Q: How does a binder grip a largely helical surface where oily side chains sit among charged ones, covering the former without stranding the latter? The target is an RNA-binding protein from Flavobacteriia, and the binder is a nanobody, each numbered sequentially.

Target: MSNPKDKYEPKPIKSVLKDIIAQKPLKKGVQQIRICNAWAETMGEHIASYTDEVRFSHNTLYVTLHSAPLKMELSYGLDDLVKRINEHLEGNYVQKIALI

Starting nanobody: QVQLQESGGGLVQAGGSLRLSCAASGGTEFITAVGWFRQAPGKEREFVAASDWISGSTYYADSVRGRFTISRDNAKNTVYLEMNSLKPEDTAVYYCAAALYKVLRPGLPREYMFWGQGTQVTVSS

Predicted complex (target, then binder):
Amino acid sequence: MSNPKDKYEPKPIKSVLKDIIAQKPLKKGVQQIRICNAWAETMGEHIASYTDEVRFSHNTLYVTLHSAPLKMELSYGLDDLVKRINEHLEGNYVQKIALI
Amino acid sequence: QVQLQESGGGLVQAGGSLRLSCAASGGTEFITAVGWFRQAPGKEREFVAASDWISGSTYYADSVRGRFTISRDNAKNTVYLEMNSLKPEDTAVYYCAAALYKVLRPGLPREYMFWGQGTQVTVSS
């Protein structure tokens, strides 16, 4: 027989507040902002200055660049860029980068 | 595409000096760092020196610190490696490499997106 005290011990208030804050819609929105910010944080200010917009949808990071030559140069290393962004995020959030 | 061409390699006696050049062409306005690596026969590619073009910082492997100097000519998009007090163990193919993103670990080859074809340096005793 299970020990009622062990099984039904109340959660501390701190744990309950974490659960409320981590509600799916709020956590998802914060994570999307964090993922989009990772582009500039990973690339540095020089490359970020060519970036017009960053969006994240369906595990793809969409990066709008106002330099066709830069898009060409970065296209040679997109897989490495995915790895670098995910290392920065400390998780495998991005599967693909699309340069627009 | 960024292209890198090394030059200045050759045969030199131990204790001598040599200057390597790495000429960059193509999308050079996007380069954030240039590094020098070397590979001796039967060994893994190892870091030599790097120049961060954004911060201006330079980095050296312990084995070359005080003997090698990396420098940059901004007007010519060229990076130099001045090698002094050369030793037989400096014998290797030397490669320059370039990054387009922020370099956090300048000694790691995977930080660099573009690579030259290499120039041979041979130091005789």
């Amino acid at each position: 027989m299970s020990n009622p005290k062990d099984k039904y011990e109340p959660k501390p208030i701190k744990s309950v507040l974490k659960d409320i804050i981590a509600q799916k819609p709020l956590k998802k929105g914060v994570q999307q902002i964090r993922i989009c910010n990772a582009w500039a944080e990973t690339m540095g200010e020089h490359i970020a200055s060519y970036t017009d917009e960053v969006r994240f949808s369906h595990n793809t990071l969409y990066v709008t660049l106002h330099s066709a030559p830069l898009k060409m140069e970065l296209s040679y290393g997109l897989d490495d860029l995915v790895k670098r962004i995910n290392e920065h995020l400390e998780g495998n959030y991005v599967q693909k980068i699309a340069l627009i | 595409q960024v292209q890198l061409q090394e030059s200045g390699g050759g045969l030199v006696q131990a204790g001598g000096s040599l200057r390597l050049s790495c000429a960059a062409s193509g999308g050079t306005e996007f380069i954030t760092a240039v590094g020098w690596f070397r590979q001796a026969p039967g060994k893994e590619r190892e870091f030599v020196a790097a120049s961060d073009w954004i911060s201006g910082s330079t980095y050296y492997a312990d084995s070359v610190r005080g003997r090698f100097t990396i420098s940059r000519d901004n007007a010519k998009n060229t990076v130099y490696l001045e090698m002094n007090s050369l030793k037989p163990e400096d014998t290797a193919v030397y490669y320059c490499a370039a990054a387009l993103y922020k370099v956090l670990r300048p000694g790691l080859p995977r930080e660099y997106m573009f690579w030259g074809q290499g120039t041979q340096v041979t130091v005789s005793s």

A: It has to match both shape and charge. Every structure and binding outcome here is a computed prediction, not a measurement.

Q: After Y101V+F114G, does the binder attach better?

A: No, it is predicted to attach less well. Valine keeps target M43 and R84 but loses L81, while glycine gives up target Y76. The starting design remains the parent, the best so far.

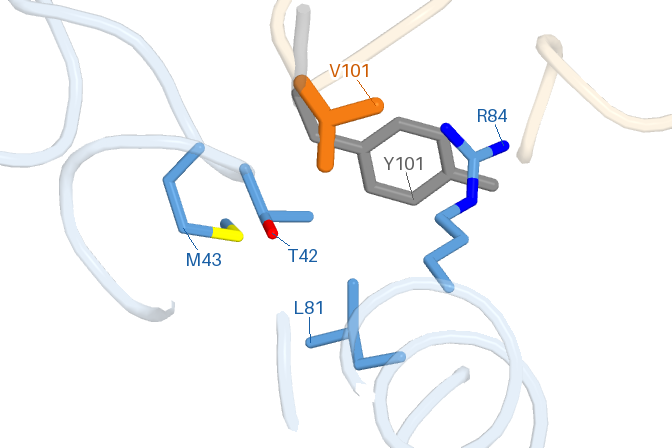
Y101V near target M43, L81 and R84, with the old side chain gray, the new orange and target residues blue. Dashes in these pictures mark polar contacts in a single prediction; a bond that most other predictions lack is treated as absent in the text.

Q: Suppose Y101K+E111S is introduced. What happens?

A: Binding would probably weaken greatly. No reliable pose emerges, but the replacements remove a ring resting on target M43, L81 and R84, and a salt bridge to R84.

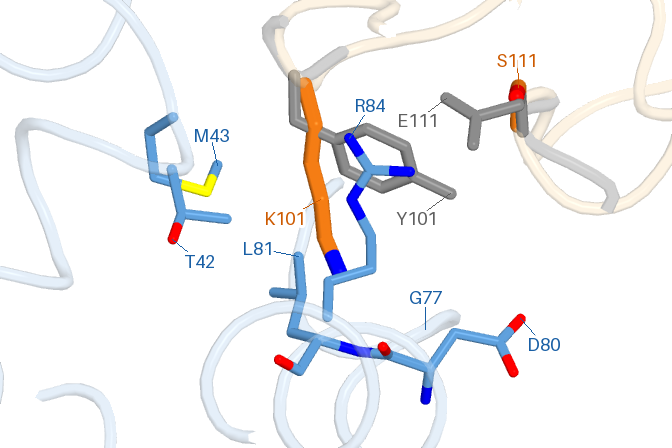
Y101K+E111S overlaid on the parent's pose, near target M43, D80 and R84.

Q: Which binds more tightly, G27A+L100I+E111A or the parent?

A: The parent, by prediction. A27 gains packing against target E73, and I100 keeps leucine's partners. However, the bridge to target R84 disappears, and binder F30 and F114 lose target E73 and Y76 respectively, which may outweigh the gain.

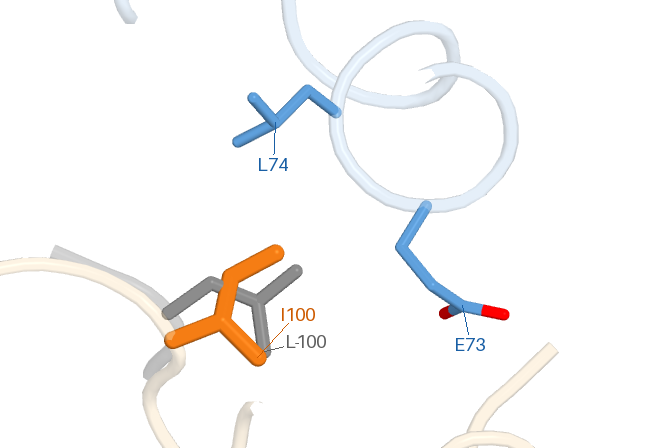
L100I beside target E73 and L74.

Q: Is Y101D+R105S+F114V predicted to be the better binder?

A: No, predicted far worse, with no dependable pose. Removing two interface rings and the salt bridge to target E87 plausibly costs too much.

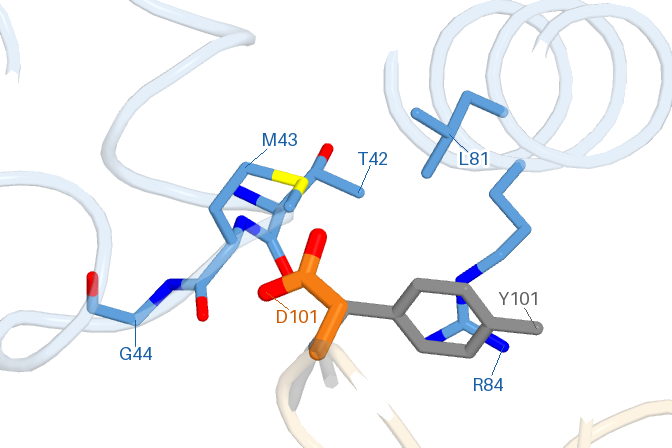
Y101D overlaid on the parent's pose, near target M43, L81 and R84.

Q: Is F30P+Y101F harmful or helpful?

A: Very harmful in the model, which cannot place this variant confidently. Proline removes a ring lying against target Y50, P69, L70 and E73 and may distort CDR1. Phenylalanine only drops a hydroxyl, but this trial cannot separate the two effects.

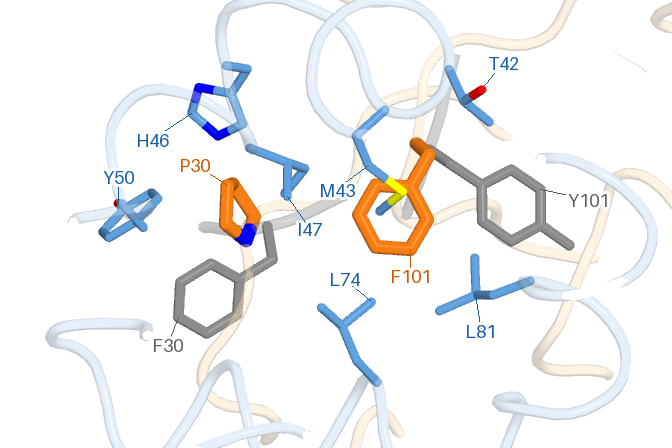
F30P+Y101F overlaid on the parent's pose, near target M43, Y50 and L81.

Q: Is G26R+K102R+L104P an upgrade?

A: Yes, a predicted upgrade, and it becomes the parent. In CDR3, R102 keeps the backbone hydrogen bond with target M43 and adds bonds to the E41 and T42 backbones, giving up G44 and R84. Neither R26 nor P104 makes steady contact. Binder M113 gains target L74, while F30 loses target E73. The added bonds may explain the improvement, though no replacement is isolated.

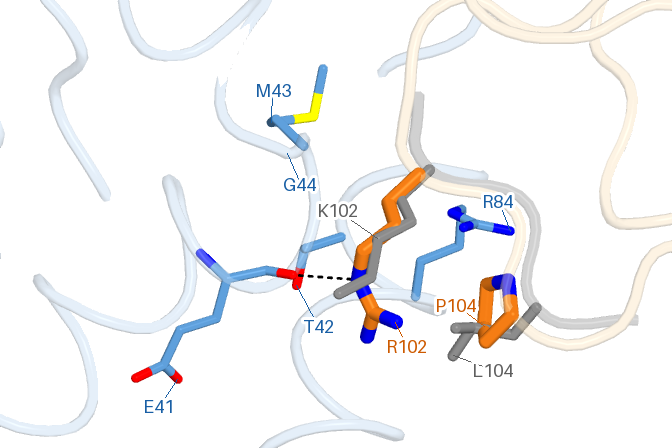
K102R+L104P near target E41, T42 and M43.

Q: After E29L+R110Y, does the binder attach better?

A: No, less well by prediction. Binder position 29 still bonds to target H46 through its backbone. Y110 trades a salt bridge with target E87 for packing on R84, the likelier cost.

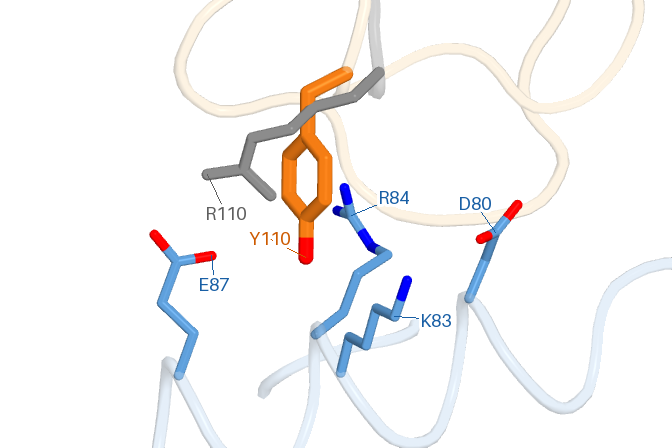
R110Y near target R84 and E87.

Q: Suppose I54N+L100I+Y101E goes in. What happens to binding?

A: It would probably weaken sharply. E101 forms a salt bridge with target R84 but loses L81, N54 leaves target H46, and binder F114 leaves target Y76. I100 keeps its partners. The new charge pair apparently cannot repay the lost packing.

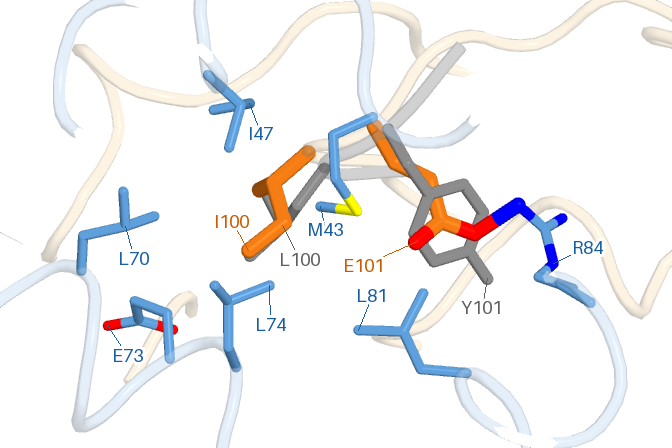
L100I+Y101E near target M43, L74, L81 and R84.

Q: Which binds more tightly, F30E+R102V+F114V or the parent?

A: The parent, by a wide predicted margin. The variant's placement is uncertain, but it lacks two interface rings and the arginine, and glutamate seems ill suited to the oily patch around target P69 and L70.

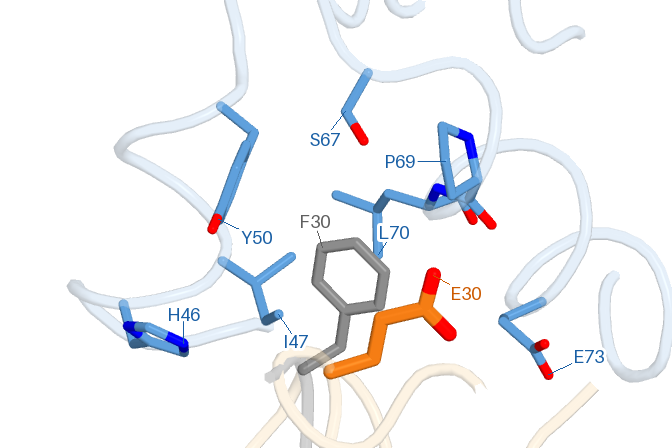
F30E overlaid on the parent's pose, near target Y50, P69 and L70.

Q: Is G27K+E29M+R110A predicted to be the better binder?

A: No, predicted much worse, without a trustworthy pose. Alanine cannot keep the salt bridge to target E87, and replacing glycine may restrict CDR1, though both explanations are inferences.

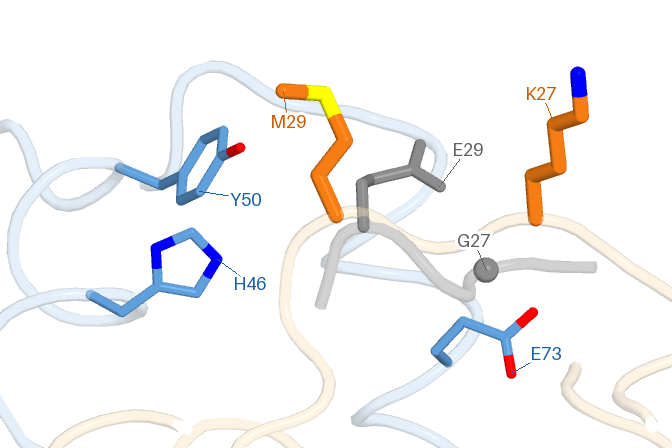
G27K+E29M overlaid on the parent's pose, near target H46, Y50 and E73.

Q: Is E29Q+I54W harmful or helpful?

A: Neither; it is computed as roughly neutral, so the parent stays. Q29 keeps the backbone bond to target H46, and W54 rests against that histidine as isoleucine does. Binder M113 and F114 lose target L74 and Y76 at no evident net cost.

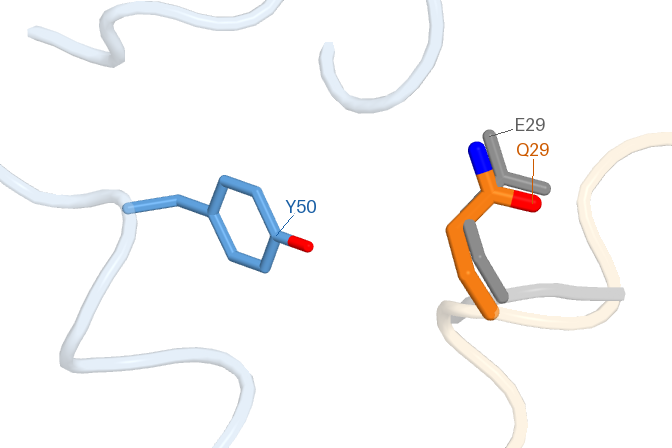
E29Q near target Y50.

Q: Is L100P+R102H+M113K an upgrade?

A: No, a large predicted downgrade. P100 loses target E73, H102 loses the bonds to target E41 and T42, and K113 only grazes the surface, whereas methionine lies against target L74 and Y76. Proline may also bend CDR3 unfavorably.

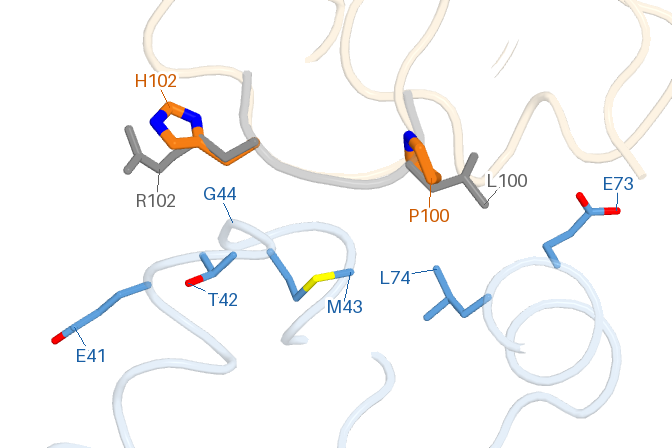
L100P+R102H near target E41, T42, E73 and L74.

Q: After F30Y+R102S+R105E, does the binder attach better?

A: No, it is predicted to attach far less well, and its pose is unresolved. Serine lacks arginine's reach, E105 puts an acid where the parent pairs with target E87, and Y30 adds a hydroxyl at a largely oily patch. Any could contribute.

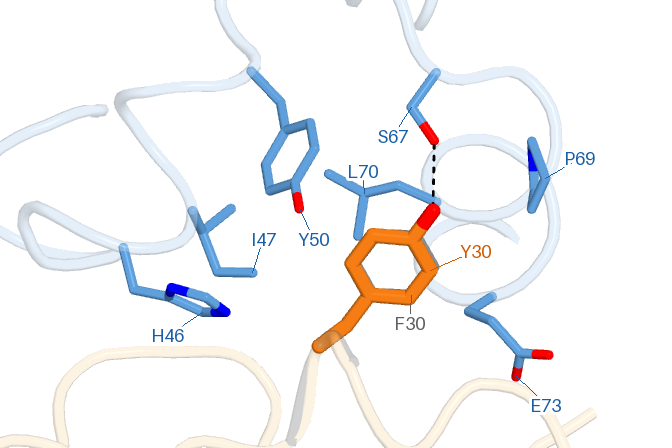
F30Y near target Y50, P69 and L70.

Q: Suppose I54D+R102L+R105K is introduced. What happens?

A: Binding would likely improve, making this the parent. D54 leaves target H46 for G44 and a hydrogen bond to the E45 backbone, despite the like charge. L102 keeps the backbone bond with target T42 and nestles against T42 and G44, but loses the E41 and M43 bonds. K105 gives up both the bridge to target E87 and a possible repulsion from R84. These mixed changes do not clearly explain the gain.

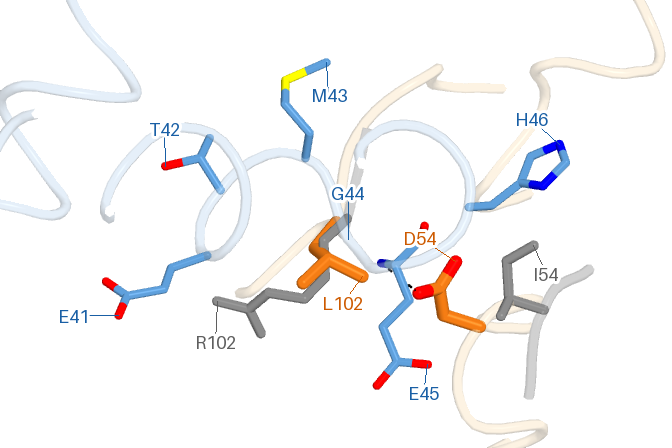
I54D+R102L near target T42, G44, E45 and H46.

Q: Which binds more tightly, Y101R+L102R or the parent?

A: The variant, by prediction, and it becomes the parent. R101 loses target L81 but still lies along M43 and R84, and adds a salt bridge to D80. R102 regains its bonds to target E41 and M43, while binder T32 and R110 gain packing on target I47 and R84. Together these seem to outweigh R101's like charge beside R84 and the bonds lost by binder D54 and E111.

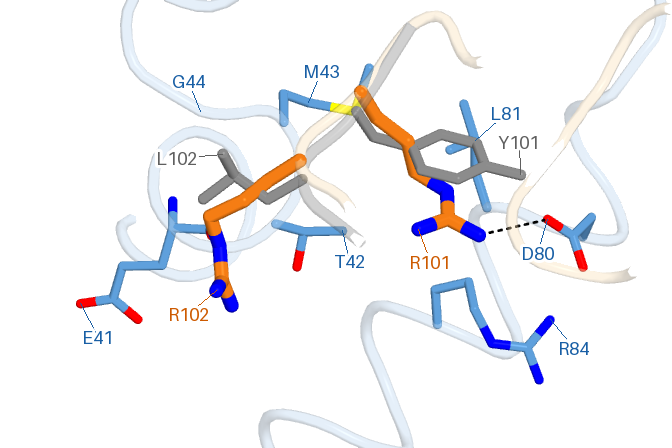
Y101R+L102R near target E41, M43, D80 and R84.

Q: Is G27N+L100S+R101N predicted to be the better binder?

A: No, predicted far worse. N27 gains a hydrogen bond to target E73, but S100 loses the packing on target E73 and L74, and N101 keeps only target M43. Short polar side chains probably leave this stretch underfilled.

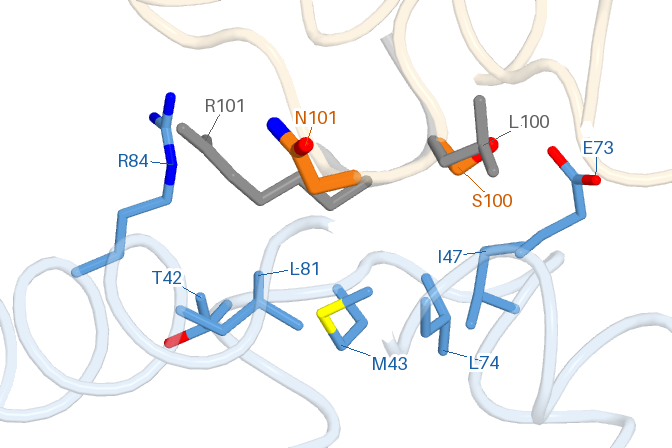
L100S+R101N near target M43, E73, L74 and R84.

Q: Which design comes out best overall?

A: The one carrying G26R+I54D+Y101R+K102R+L104P+R105K, predicted to bind far better than the start, with a confidently modeled interface.

Its sequence: QVQLQESGGGLVQAGGSLRLSCAASRGTEFITAVGWFRQAPGKEREFVAASDWDSGSTYYADSVRGRFTISRDNAKNTVYLEMNSLKPEDTAVYYCAAALRRVPKPGLPREYMFWGQGTQVTVSS

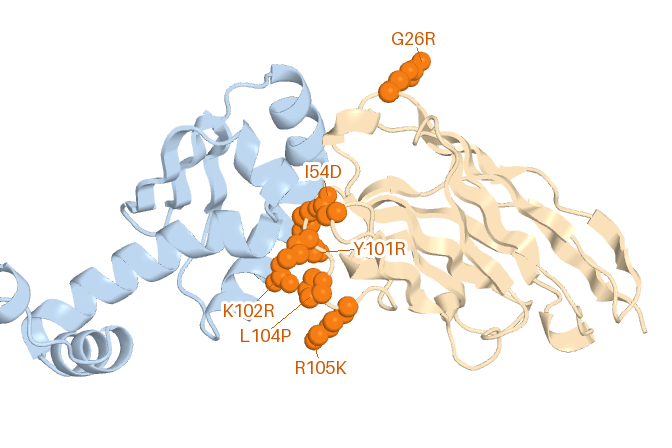
The final complex, with the target pale blue, the binder pale orange and side chains that differ from the start as orange spheres.

Q: What does this target want from a binder?

A: The predictions favor hydrophobic packing combined with long, basic side chains. Binder F30 covers target Y50, P69 and L70, L100 meets target E73 and L74, and F114 rests on target Y76. Arginine suits binder position 101, reaching target D80, and 110, reaching target E87. At 102 it bonds to the target's backbone, although leucine also appears there in an improved design. Binder position 54 accepts varied side chains, and 29 makes its contact through the backbone.

The predictions disfavor losing the phenylalanine at 30, proline or serine at 100, short or acidic side chains at 101, and removing R110. Positive charge alone is no guarantee, since the variant with lysine at 101 fares poorly. Every trial combines replacements, so these preferences for single positions remain inferences.